The target was an acyltransferase from the Terrabacteria group.

Target sequence: MTKKFWYILYLIFGAHLPTSSRFSPAKKIRRFFSRRIVAYQGDNVNIEKNASFTPALKIGDWSGIGINCEVNGPVTIGKYVMMGPEVVIYTSGHNFERTDIPMQQQGSSETKPVFIDDDVWIGRRAIIMPGVHIGKGCVVGAGAVVTKDVPDYCVVGGVPAKILKRREENCNEGE

Starting nanobody, numbered sequentially along the chain: EVQLVESGGGLVQAGGSLRLSCVASGIAKLSRSIAWYRQPPGNERDWVATIHRDDPYYADSVKGRFTVSRDNAKNTLYLQMNSLEPEDTATYYCWDNSKIIWGQGTLVTVSS

All structures and binding outcomes here were predicted by computer, and none was measured.

The first round swapped the binder's asparagine 97 to aspartate, which would probably compromise binding severely. In CDR3, Asn97 had packed against and hydrogen-bonded to the target's His133 and Asp149. The variant had no reliable pose, plausibly because its new carboxylate repelled Asp149. The starting design remained the reference.

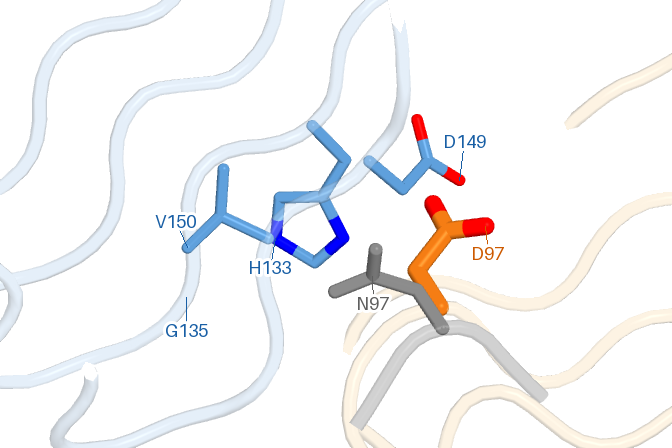
Asparagine 97 to aspartate near target His133 and Asp149, with the old side chain gray, the new one orange and target residues blue. Throughout, dashed lines are the polar contacts of just the one model drawn; the discussion ignores those that don't recur across predictions.

Predicted affinity after swapping tyrosine 57 to alanine stood far below that of the reference. This CDR2 tyrosine had laid its ring against target Pro113 and Phe115 and made hydrogen bonds to Lys58 and Thr76. A methyl group could hardly serve either purpose, and the binder found no dependable placement.

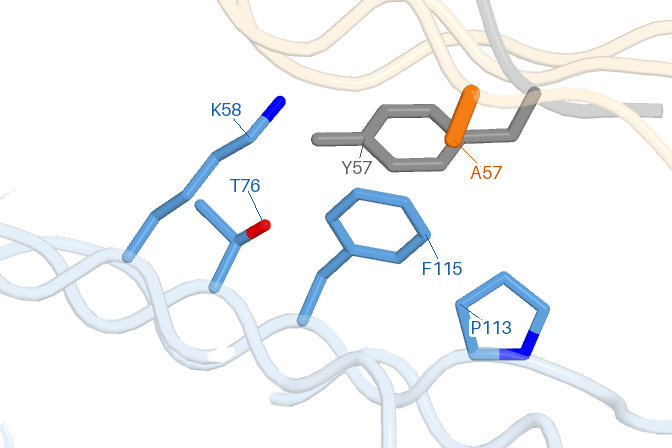
Tyrosine 57 to alanine beside target Lys58, Thr76, Pro113 and Phe115.

Modelling arginine 32 to tyrosine with serine 98 to glycine suggested poorer binding. In CDR1, Arg32 had formed salt bridges with target Asp117 and Asp152, whereas tyrosine only rested against Asp117. CDR3 position 98 grazed the target either way, and the binder's Asn97 lost its bond to Asp149. The missing charge was a likely cause, though neither swap was isolated.

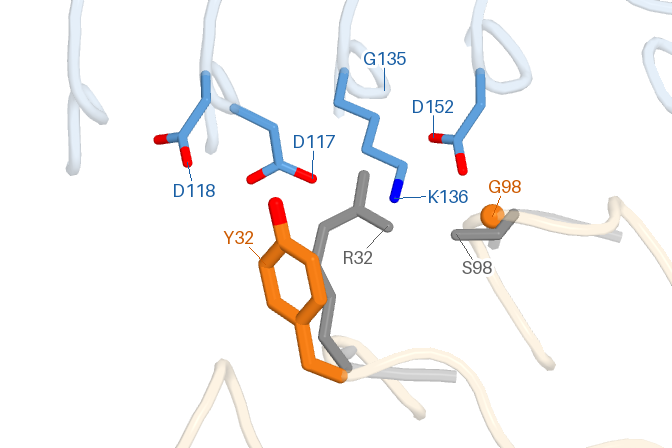
Arginine 32 to tyrosine and serine 98 to glycine near target Asp117, Lys136 and Asp152.

Aspartate 55 to asparagine with alanine 59 to valine, both in CDR2, was flagged for a large predicted loss of affinity. Asp55 had paired with target Lys58, but the neutral amide held no lasting contact. Valine gained packing against target Glu110, which apparently could not make up for the broken salt bridge.

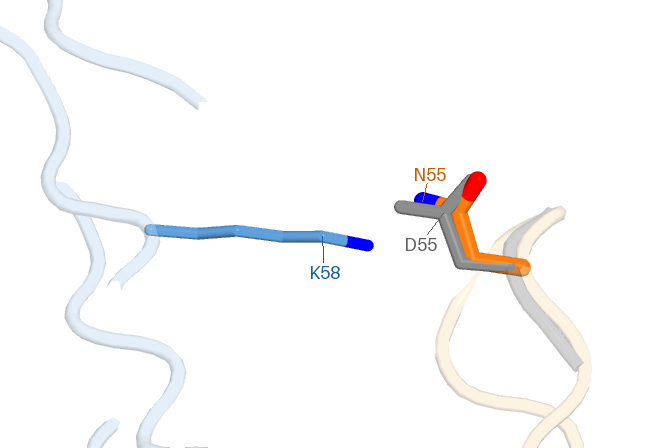
Aspartate 55 to asparagine beside target Lys58.

Under serine 98 to asparagine, predicted binding improved. Serine had only brushed target Pro151 and Asp152, while the longer amide reached Asp152 with a hydrogen bond. That bond seemed to outweigh the packing lost between the binder's Arg32 and target Asp117. This design became the reference.

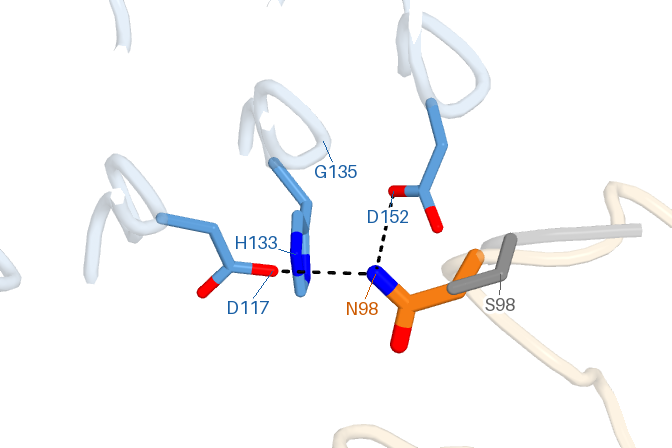
Serine 98 to asparagine near target Asp117, His133 and Asp152.

In the model, threonine 50 to leucine with tyrosine 57 to threonine left the binder much worse at binding, with no trustworthy pose. Both original CDR2 residues had leaned on target Phe115. Losing the ring may have been enough, as with alanine earlier, so leucine's own effect remained unknown.

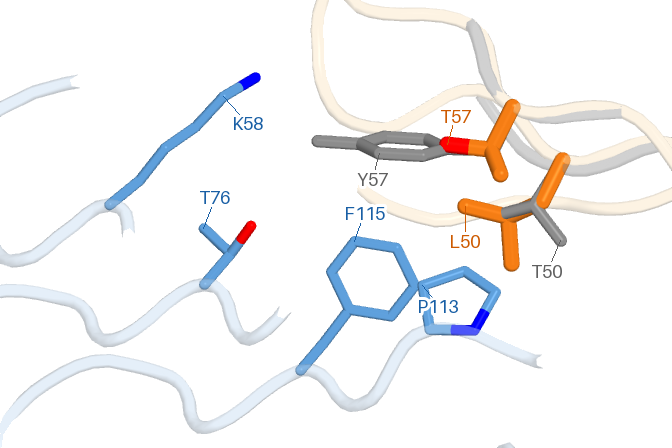
Tyrosine 57 to threonine and threonine 50 to leucine, laid onto the earlier pose, near target Pro113 and Phe115.

Swapping serine 33 to leucine and histidine 52 to valine would probably weaken binding greatly. Ser33 in CDR1 had hydrogen-bonded to target His133, while His52 in CDR2 had packed on Phe115 and bonded to Asp117. Neither aliphatic replacement could supply such bonds, which may explain why no firm pose emerged.

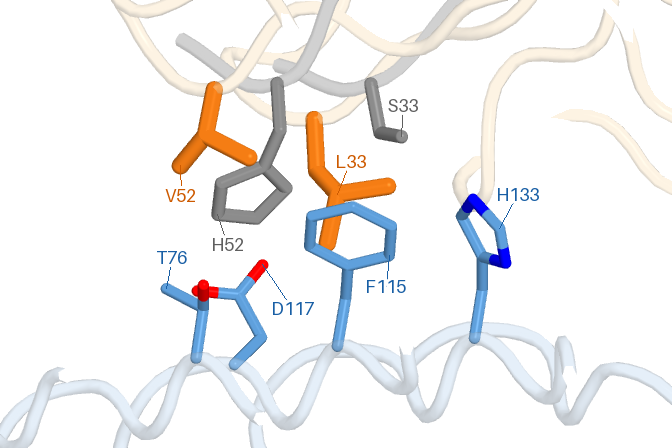
Serine 33 to leucine and histidine 52 to valine near target Phe115, Asp117 and His133.

After tyrosine 57 to glycine, computed affinity lay far below the reference's. Glycine offered nothing to cover target Pro113 and Phe115 or to reach Lys58 and Thr76, and the pose was again uncertain. Tyrosine appeared to act as an anchor.

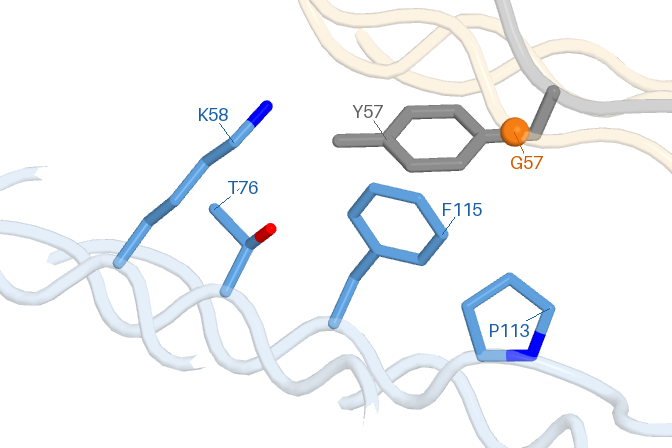
Tyrosine 57 to glycine beside target Lys58, Thr76, Pro113 and Phe115.

The calculation for arginine 32 to asparagine suggested weaker binding. Arginine had bridged target Asp117 and Asp152, and the short, neutral asparagine kept no stable contact. Those salt bridges were apparently worth the cost of sitting near the target's positively charged Lys136.

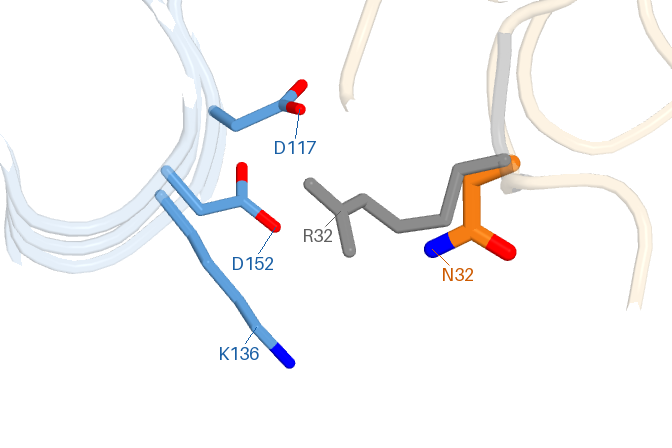
Arginine 32 to asparagine near target Asp117, Lys136 and Asp152.

Threonine 50 to valine with histidine 52 to valine drew a prediction of sharply reduced affinity and gave no credible pose. Both residues had touched target Phe115. Valine mimics threonine's shape but lacks histidine's ring and its ability to bond to Asp117, making position 52 the likelier, though unproven, cause.

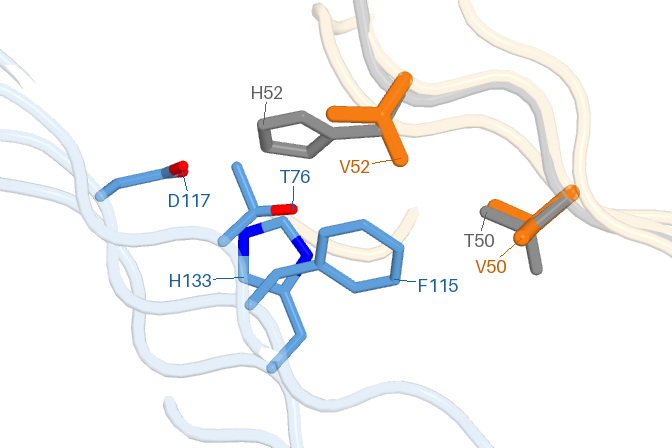
Histidine 52 to valine and threonine 50 to valine, laid onto the earlier pose, near target Phe115 and Asp117.

With serine 33 to isoleucine alone, modelled binding was badly impaired, and the binder could not be placed reliably. A branched hydrocarbon had replaced the small hydroxyl that bonded to target His133. Crowding, lost polarity or both could have been responsible.

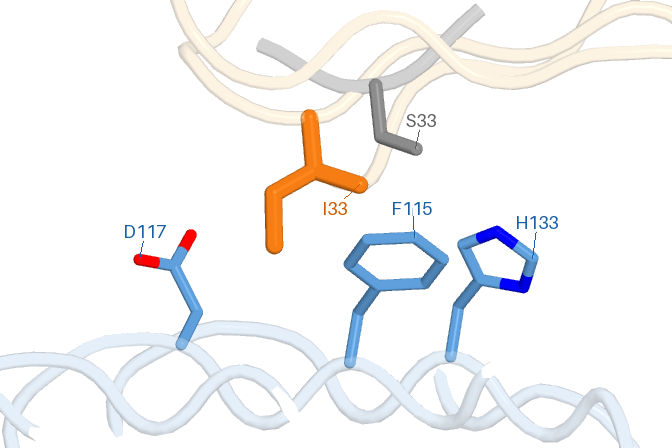
Serine 33 to isoleucine near target Phe115, Asp117 and His133.

Arginine 32 to tryptophan with asparagine 98 to lysine appeared, in the model, to make a far poorer binder. The pair removed arginine's salt bridges and the amide that bonded to target Asp152. Lysine might have suited this acidic patch, but without a settled pose its effect could not be separated from tryptophan's.

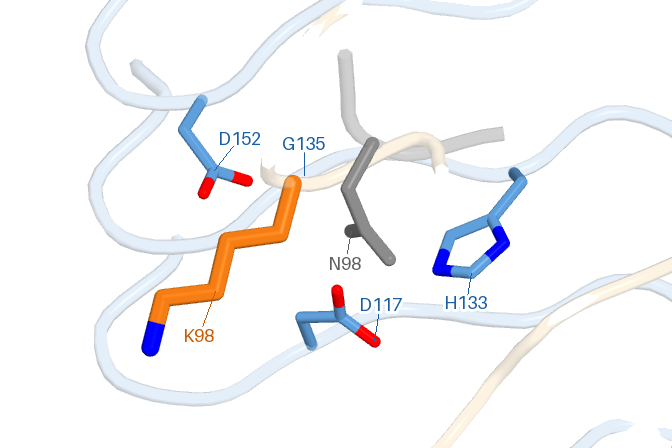
Asparagine 98 to lysine near target Asp117, His133 and Asp152.

If asparagine 97 were swapped to arginine, binding would probably improve. Arginine kept the packing on target His133, turned the hydrogen bond with Asp149 into a salt bridge, and added bonds to the Gly131 backbone and, through its own backbone, to His133. Nearby, the binder's Asn98 gained a backbone bond to target Asp152. Given the opposite result with aspartate, charge complementarity was a reasonable explanation. This became the reference.

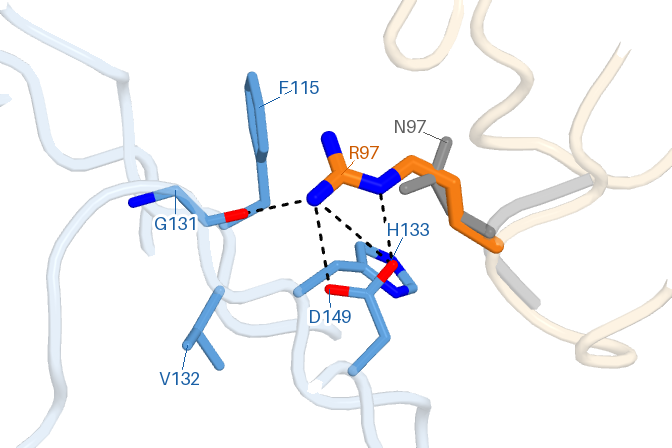
Asparagine 97 to arginine near target Gly131, His133 and Asp149.

Expected affinity after tyrosine 57 to phenylalanine with arginine 97 to leucine fell far short of the reference's. Phenylalanine still covered target Pro113 and Phe115 but lost the bonds to Lys58 and Thr76. Leucine packed on His133 and Pro151 but gave up arginine's polar contacts, and the binder's Trp95 also lost its bond to target Asp149. Packing alone seemed insufficient, although the two swaps could not be weighed separately.

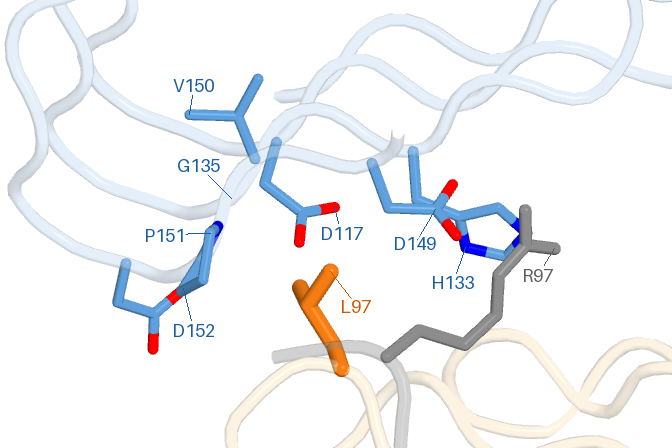
Arginine 97 to leucine near target His133, Asp149 and Pro151.

Modelling isoleucine 34 to methionine with isoleucine 100 to glycine pointed to better binding. Position 34 in CDR1 made no persistent target contact before or after. In CDR3, Ile100 had packed on target Asp149, Val150 and Pro151, whereas glycine only skimmed Pro151. The binder also lost bonds from Tyr57 to target Thr76 and from the Arg97 backbone to His133. The contacts did not explain the gain, and both swaps passed into the new reference.

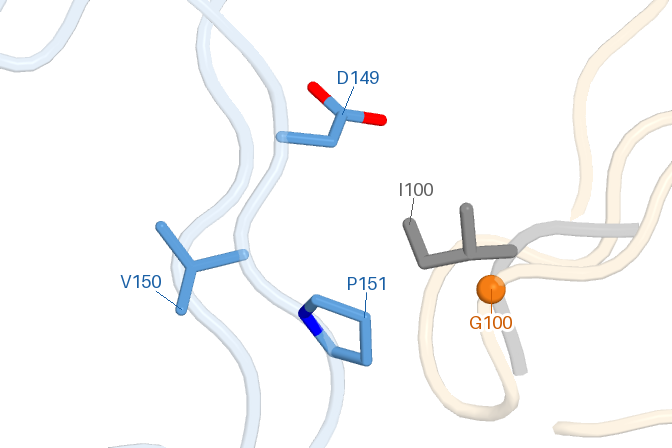
Isoleucine 100 to glycine beside target Asp149, Val150 and Pro151.

Serine 33 to glutamine with arginine 53 to leucine was marked as a large predicted loss of affinity. Glutamine retained the packing that serine by then made on target His133 and added a bond to Asp117. In CDR2, however, leucine dropped Arg53's salt bridge to target Asp118 and gained nothing steady. Either that loss or the extra bulk at 33 could have been decisive.

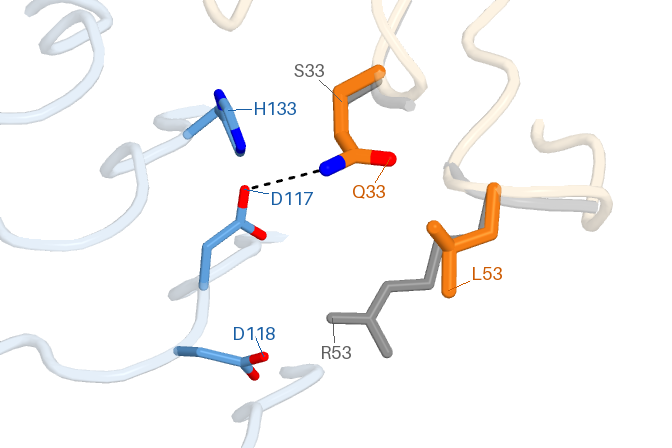
Serine 33 to glutamine and arginine 53 to leucine near target Asp117, Asp118 and His133.

The best design carried Met34, Arg97, Asn98 and Gly100. Its predicted binding was far better than the start's, and its modelled interface was confident.

Final sequence: EVQLVESGGGLVQAGGSLRLSCVASGIAKLSRSMAWYRQPPGNERDWVATIHRDDPYYADSVKGRFTVSRDNAKNTLYLQMNSLEPEDTATYYCWDRNKGIWGQGTLVTVSS

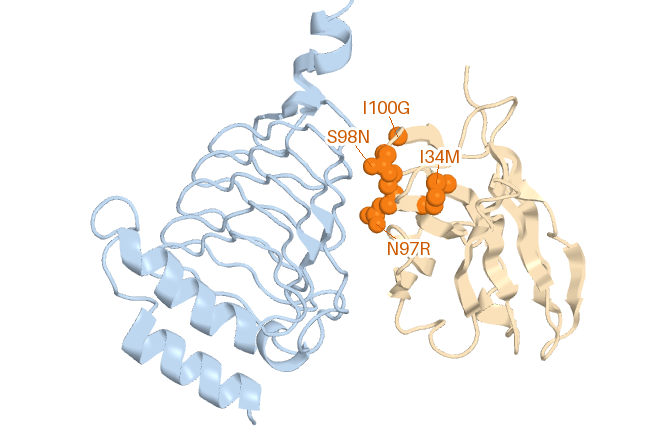
The final complex, with the target pale blue, the binder pale orange and side chains that differ from the start as orange spheres.

For this target, the predictions favored an aromatic anchor supported by matched charges. The binder's Tyr57, with Thr50 and His52, covered target Phe115, while Trp47 shared Pro113 with the tyrosine. Charged binder residues met opposite charges, Asp55 with target Lys58, Arg53 with Asp118 and Arg97 with Asp149. Hydrogen-bonding side chains completed the interface, Trp95 facing target Asp149, His52 facing Asp117, and Asn98 facing Asp117 and Asp152. Small Ser33 was preferred beside target His133. Arg32 fared better than its replacements, though it was not among the final contacts, and a large side chain at 100 appeared dispensable. The predictions argued against shrinking Tyr57, enlarging Ser33, placing an acid at 97, or trading polar and charged contacts for hydrophobic packing, although much of the evidence on that trade came from paired swaps.